The target is an InlB B-repeat-containing protein from Atopobiaceae.

Target sequence: PVREGYDFAGWYTDEACTVAYDFAAPVEGDMTLYAKWDQKSAAMYRLYNPYTGEHFYTSSAVERDSLVLVGWESEGEGWVAPSEGAPVYRLYNPYVEGGDHHYTLSVVERDYLVEQGWRDEGVGWYSASDEDGNAIKGAVPIYRQYNPYATTGTHNYTTSEVERDSLVAAGWNDEGVAWYGIR

Starting minibinder sequence: SFEKIHEDHVQNVAAVVKNPTLEKLEEGQKRTEELYDFFKANGQKEFAAMMNGIWGALFGTKLNLKKKLAQ

Modelled complex:
């Protein structure tokens, strides 16, 4: 069987896919089998520049490893993004000292910033939502915070309500949900 | 290959940030800009994008070094 954006993960005897079908067992009467599907995905790595304060996000292990070698700190996985969904565009602002990355679902914002001379770094990942921002079932919100006292490294993205609340207590602005992950 | 050019630059910058001077950091930043333009002109969008994070590392190291020298 085939389902776009998913890998087939076996046949199950229950709708919740908790009991795998035993192909060696005798067939008994009427039986309904349920296909389990695993959503295709990418881990999103968070990196931190301790001198500029920037939090940076990539699914590229090459990029992660390269930046660690040159002095960024790896902060592990922030969330897991689906292989399809609403594209989140990554842009780079070369006009602030040290540079700064920006992430947006908005094609209008991307096009405007590129027109202003920002560097288009393409689709960074996908949100587990449609282009109107409607989360798919089971999606995990990614919260955004803004540091109003910084000129670079102004945004943080996290699934952690604890981290969000800590940053807000430290003076960052809560900017709500930016996009969605699958976990 | 483009991969080797990228890897060599990462290793060079890694060495500079471990034993920095202002001159070496500024040379690294200039080289990083040159490589951004090179990768972009050759259709290597991912390697071009990776130069931007390397710039930030060089800038941050330079800022830290200036703070230490001012103490």
């Amino acid at each position: 069987p085939v389902r776009e954006g998913y890998d087939f993960a076996g046949w199950y005897t229950d709708e919740a896919c908790t009991v795998a079908y035993d192909f060696a067992a005798p067939v008994e009467g009427d039986m309904t089998l349920y296909a389990k599907w695993d959503q295709k995905s990418a881990a999103m790595y968070r990196l931190y520049n301790p001198y500029t304060g920037e939090h940076f996000y990539t699914s590229s292990a090459v990029e992660r490893d390269s930046l660690v070698l040159v002095g960024w700190e790896s902060e592990g996985e922030g969330w897991v993004a689906p292989s399809e969904g609403a594209p989140v565009y990554r842009l780079y602002n070369p006009y602030v000292e040290g540079g700064d990355h920006h992430y947006t679902l908005s094609v209008v914002e991307r096009d405007y910033l590129v027109e202003q001379g920002w560097r288009d770094e393409g689709v960074g990942w996908y949100s587990a939502s449609d282009e109107d921002g409607n989360a798919i079932k089971g999606a995990v919100p990614i919260y955004r915070q803004y540091n109003p006292y910084a000129t670079t490294g102004t945004h943080n993205y996290t699934t952690s309500e604890v981290e969000r609340d800590s940053l807000v207590a430290a003076g960052w602005n809560d900017e709500g949900v930016a996009w969605y992950g699958i976990r | 290959s483009f991969e080797k050019i990228h890897e060599d630059h990462v290793q060079n910058v890694a060495a500079v940030v471990k034993n920095p001077t202002l001159e070496k950091l500024e040379e690294g930043q200039k080289r990083t800009e040159e490589l951004y333009d090179f990768f972009k002109a050759n259709g290597q969008k991912e390697f071009a994008a990776m130069m931007n994070g390397i710039w930030g590392a060089l800038f941050g190291t330079k800022l830290n070094l200036k703070k230490k020298l001012a103490q």

All structures and effects described here come from computation, and none has been measured by experiment.

## Step 1: Positions 17 and 53

It seems that V to P at position 17 and G to S at position 53, placed together in the starting design, are unfavorable to predicted binding. In the binder's first helix, V17 rests against target V70, a contact that P17 gives up. In the third helix, S53 keeps glycine's backbone hydrogen bond to target W72 and adds packing with L67 and W72. Proline disrupts helices and is a plausible culprit, but the swaps are not tested separately. The starting design remains the current lead.

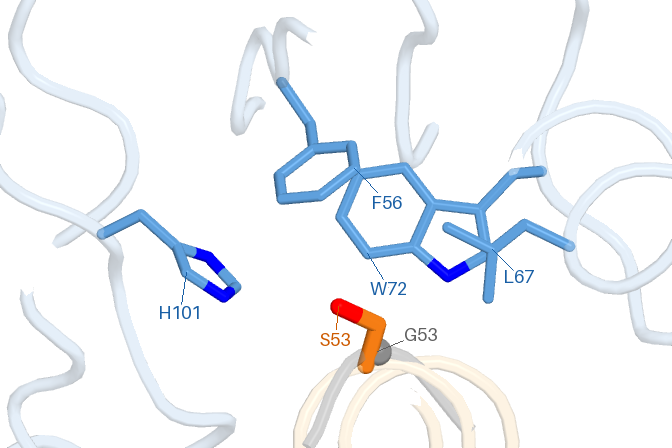
G to S at position 53 near target L67 and W72, with the old side chain gray, the new one orange and target residues blue. Each close-up shows one of several predicted models, with close polar atoms joined by dashes; a bond that most other predictions lack is treated as absent in the text.

## Step 2: Position 55

The variant with W to Y at position 55, set against the current lead, is a stronger predicted binder. Both rings lie against G98 in a target loop, where glycine leaves the backbone accessible. Elsewhere, binder E33 gains a salt bridge with target R119, so the smaller ring may let the binder settle differently. Y55 is carried forward.

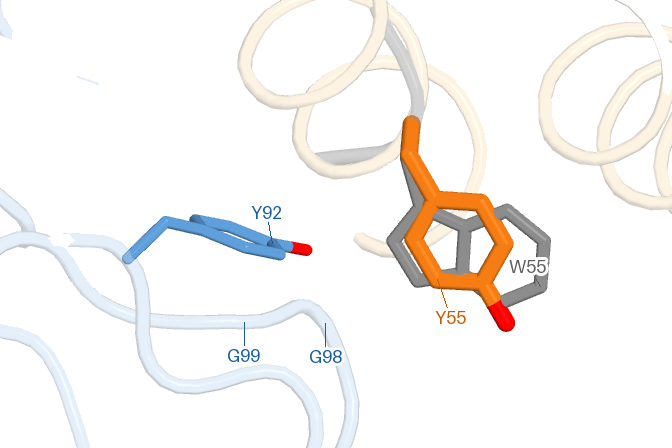
W to Y at position 55, with target Y92, G98 and G99.

## Step 3: Position 49

With A to N at position 49 included, the binder is expected to underperform the current lead by a wide margin. Like alanine, this third-helix asparagine touches target E121, and it adds a hydrogen bond to that residue's backbone. However, the bridge from binder E33 to target R119 disappears. In this setting the new bond may come at the expense of the wider fit, and the swap is dropped.

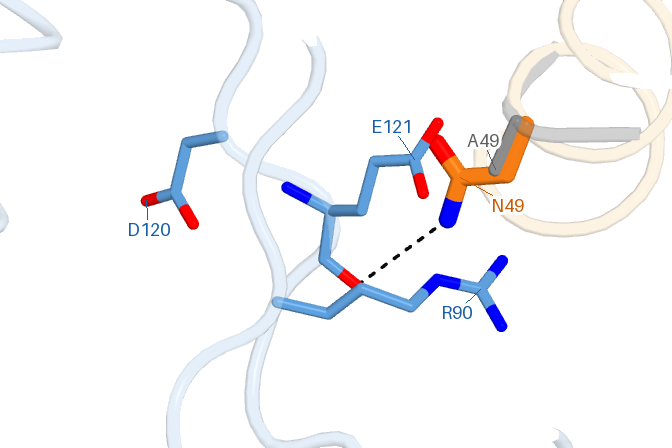
A to N at position 49, with target R90, D120 and E121.

## Step 4: Position 57

When A to V at position 57 is modeled, the complex is greatly destabilized. A57, in the third helix, sits against target V70, while valine also reaches G71 and W72. Meanwhile binder V17 loses target V70, and binder Y55 loses target G98. The branched side chain probably acts as a wedge, gaining local contact while displacing other parts of the binder. A57 stays.

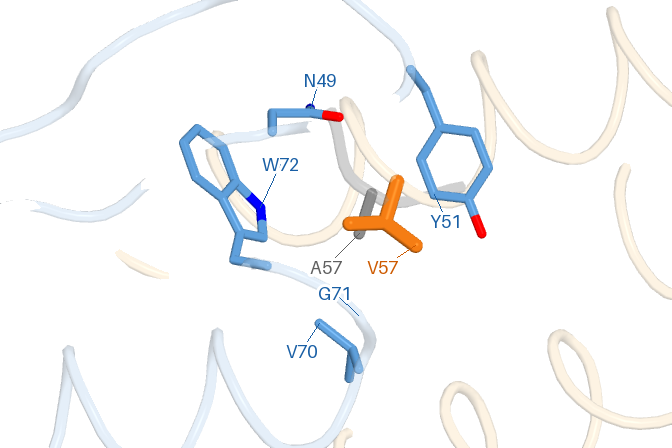
A to V at position 57, with target V70, G71 and W72.

## Step 5: Position 59

The predicted outcome for F to L at position 59, compared with the current lead, is a large loss. Binder F59 spans target loop residues T52, E97 and G98, whereas leucine no longer reaches T52. Binder E33 and Y55 also let go of target R119 and G98, respectively. A broad, flat ring seems needed to link these loops, and F59 is retained.

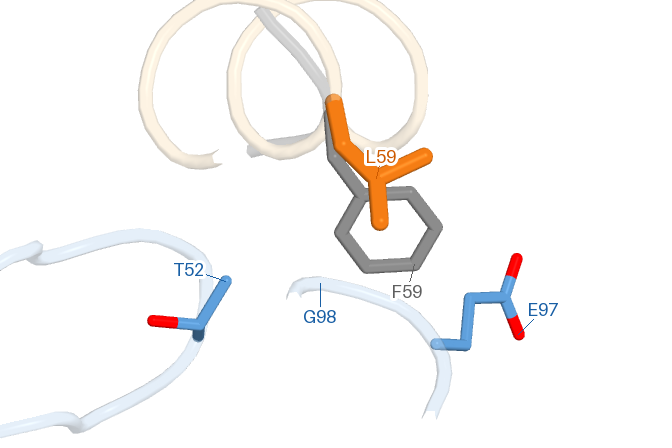
F to L at position 59, with target T52, E97 and G98.

## Step 6: Positions 10, 13, 33 and 54

With V to I at position 10, V to S at 13, E to L at 33 and I to L at 54, predicted binding worsens sharply. Binder I10 preserves valine's contacts with target S66 and L69, and L54 trades isoleucine's faint contact with target L67 for packing against V70. But binder S13 only grazes V70, the uncharged L33 cannot form a salt bridge with target R119, and binder Y55 leaves target G98. The blame cannot be assigned to one swap, and none is kept.

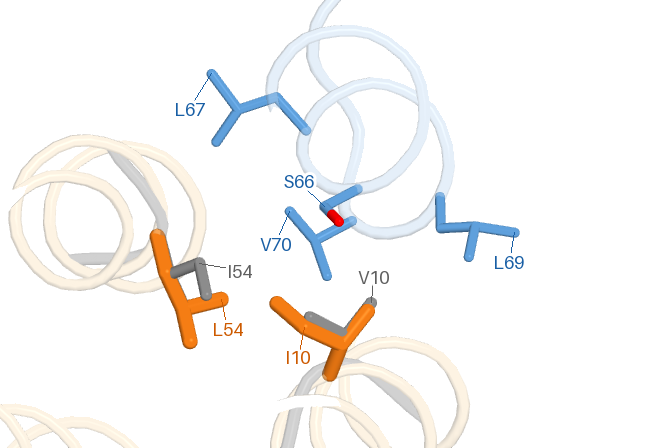
V to I at position 10 and I to L at position 54, with target S66, L67, L69 and V70.

## Step 7: Position 13

It seems that V to L at position 13, placed in the current lead, is inconsequential for predicted binding. Valine in this first-helix position nestles against target V70, while leucine only brushes it. Close packing here may therefore be dispensable. With nothing gained, V13 stays.

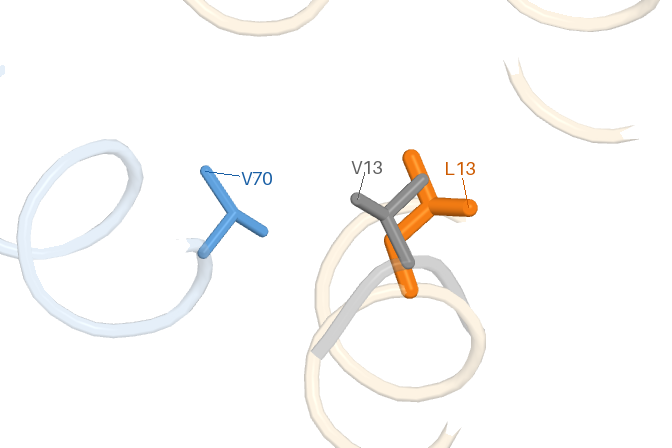
V to L at position 13, with target V70.

## Step 8: Positions 49, 50, 59 and 64

The variant combining A to N at position 49, M to N at 50, F to Y at 59 and N to H at 64 is a stronger predicted binder than the current lead. All lie in the third helix. Binder N49 again bonds to the backbone of target E121. N50 gives up methionine's contact with target V62, stays against E63 and forms a hydrogen bond to S66. Y59 keeps the ring's contacts and adds a hydrogen bond to target E97, while H64, like asparagine, meets target Y51. Binder E46 also gains a hydrogen bond to target S60 and contact with V62.

All four swaps are carried forward and share the credit. Since asparagine at 49 is costly alone, its effect appears to depend on the accompanying swaps.

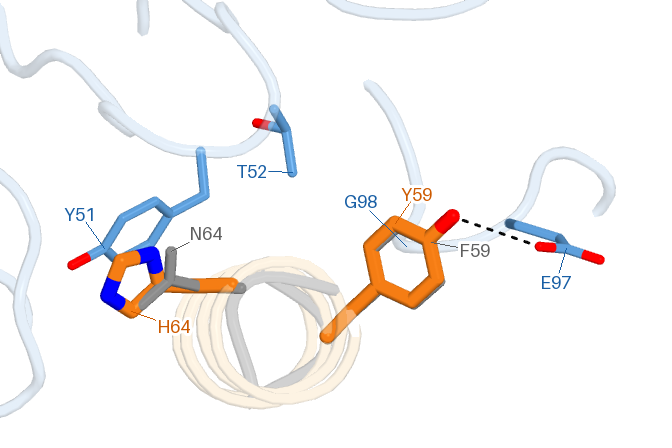
F to Y at position 59 and N to H at position 64, with target Y51, T52, E97 and G98.

## Step 9: Positions 33 and 46

As long as E to Q at position 33 and E to F at position 46 are included, the binder is predicted to underperform the current lead. Neutral Q33, in the second helix, loses the salt bridge to target R119. F46, in the third, keeps neither the hydrogen bond to target S60 nor the contact with V62. Binder N50 also slips off target E63. Either swap could be responsible, and both glutamates stay.

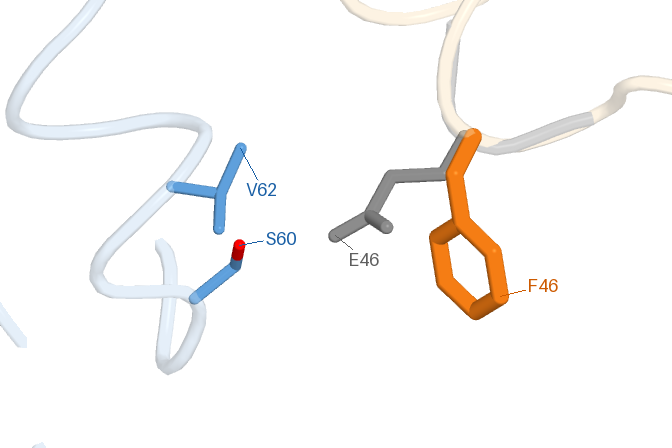
E to F at position 46, with target S60 and V62.

## Step 10: Position 40

When K to D at position 40 is modeled, the stability of the complex is essentially unaffected. Neither side chain has a lasting contact with the target from this second-helix position, which likely explains why reversing the charge matters so little. The current lead keeps K40.

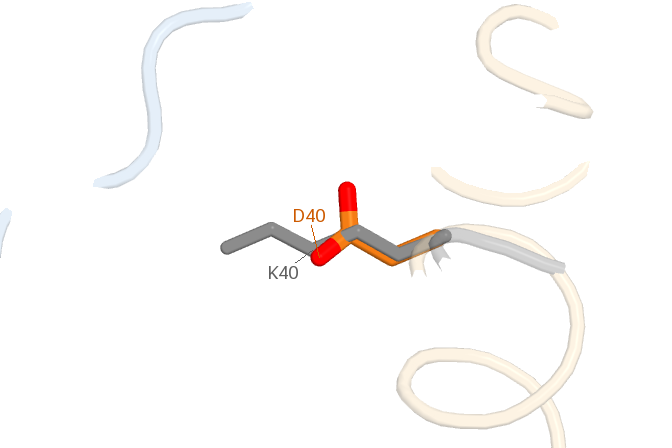
K to D at position 40, with no target residue near enough to be drawn.

## Step 11: Position 13

The predicted outcome for V to F at position 13, relative to the current lead, is a loss. Phenylalanine only skims target V70, where valine fits closely. Leucine loosens the same contact without penalty, so the contacts alone do not explain this result. The rigid ring may simply be harder to accommodate. V13 remains.

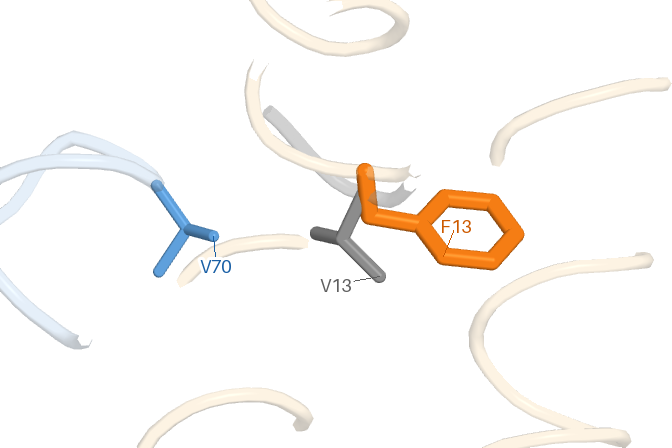
V to F at position 13, with target V70.

## Step 12: Position 49

With N to D at position 49, predicted binding holds. Aspartate still touches target E121 but loses the hydrogen bond to its backbone, and it brings a negative charge close to the acidic E63 and E121. Binder K45 now bonds to the E121 backbone instead, which may offset those costs. The current lead is unchanged.

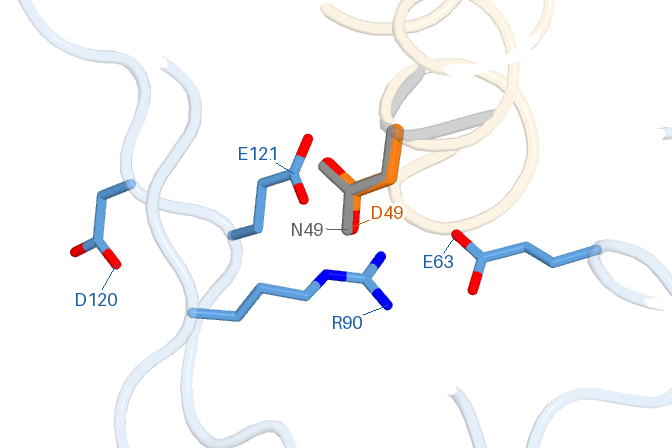
N to D at position 49, with target E63, R90, D120 and E121.

## Step 13: Positions 10, 36, 46 and 57

It seems that V to A at position 10, Y to V at 36, E to S at 46 and A to R at 57 are together highly unfavorable to predicted binding. No reliable bound arrangement emerges, so the new contacts cannot be read. The first three swaps shrink side chains that meet target S66 and L69, R119, and S60 and V62, respectively. The fourth puts a long, charged residue beside target V70, where even valine fares poorly. Any of these could contribute, and all are discarded.

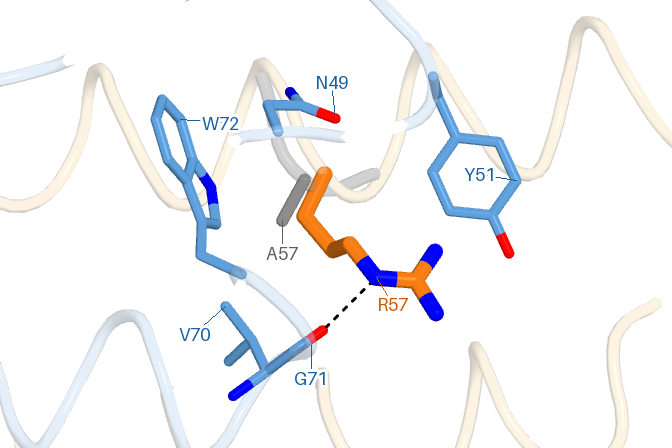
A to R at position 57, with target Y51, V70, G71 and W72.

## Step 14: Position 47

The variant with F to L at position 47 is predicted to bind about as well as the current lead. Phenylalanine leans on target V62 from the third helix, and leucine hardly reaches it. That contact apparently contributes little, but the swap offers no advantage and F47 stays.

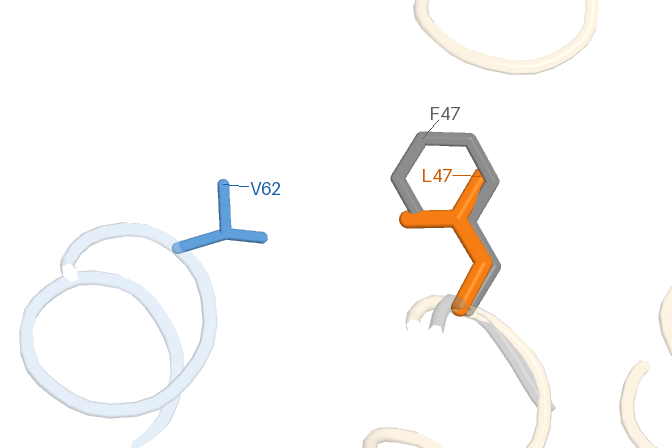
F to L at position 47, with target V62.

## Step 15: Positions 6 and 49

With H to F at position 6 and N to D at position 49 included, the binder is expected to outbind the current lead. Histidine in the first helix scarcely meets target V62, whereas the more hydrophobic F6 settles against V62 and S66. D49 again exchanges a backbone hydrogen bond for like-charge contact with target E121. Binder K45 lies against E121 and bonds to the backbone of target D120, while binder E46 loses target S60 and V62. Since the aspartate swap alone is neutral, F6 probably supplies the gain, though the two may cooperate. Both are kept.

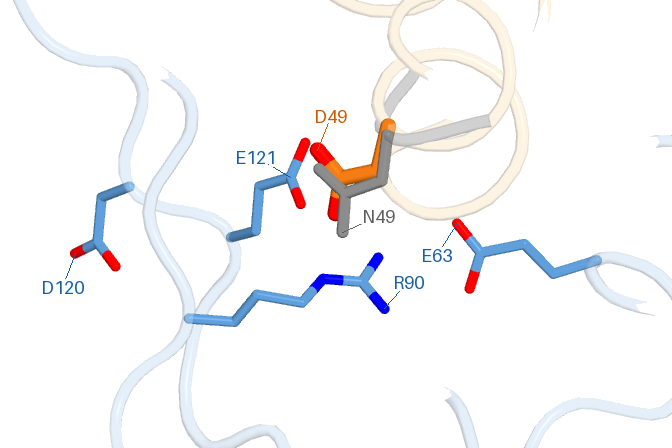
N to D at position 49, with target E63, R90, D120 and E121.

## What the target favors

The best design overall comes from step 15. It carries F6, D49, N50, Y55, Y59 and H64, has a confidently modeled interface, and is predicted to bind far better than the start.

Final sequence: SFEKIFEDHVQNVAAVVKNPTLEKLEEGQKRTEELYDFFKANGQKEFADNMNGIYGALYGTKLHLKKKLAQ

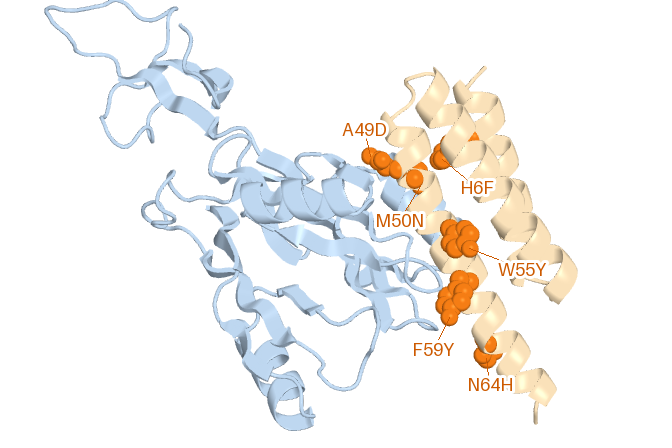
The whole final complex, with the target pale blue, the binder pale orange and side chains that differ from the start as orange spheres.

The predictions favor hydrophobic side chains on the binder's first helix, with F6, V10, V13 and V17 covering target V62, S66, L69 and V70. The middle of the third helix appears to need small residues: binder G53 and G56 make backbone hydrogen bonds to target W72 and N49, and binder A57 fits against V70. The target's loops suit rings, with binder Y55 at G98, Y59 across T52, E97 and G98, and H64 at Y51.

Polar groups complete the modeled interface. Binder N50 bonds to target S66, N52 to R119 and E121, and K45 to the D120 backbone, while binder Y36 rests against target R119. Binder position 49 accepts asparagine or aspartate alongside the other swaps of step 8.

The predictions argue against extra bulk at binder position 57, leucine at 59, phenylalanine at 13 and asparagine at 49 on its own. More tentatively, because these swaps come only in groups, they discourage proline at 17 and replacing E33 or E46. Throughout, a new local contact is best judged together with what it costs elsewhere on the interface.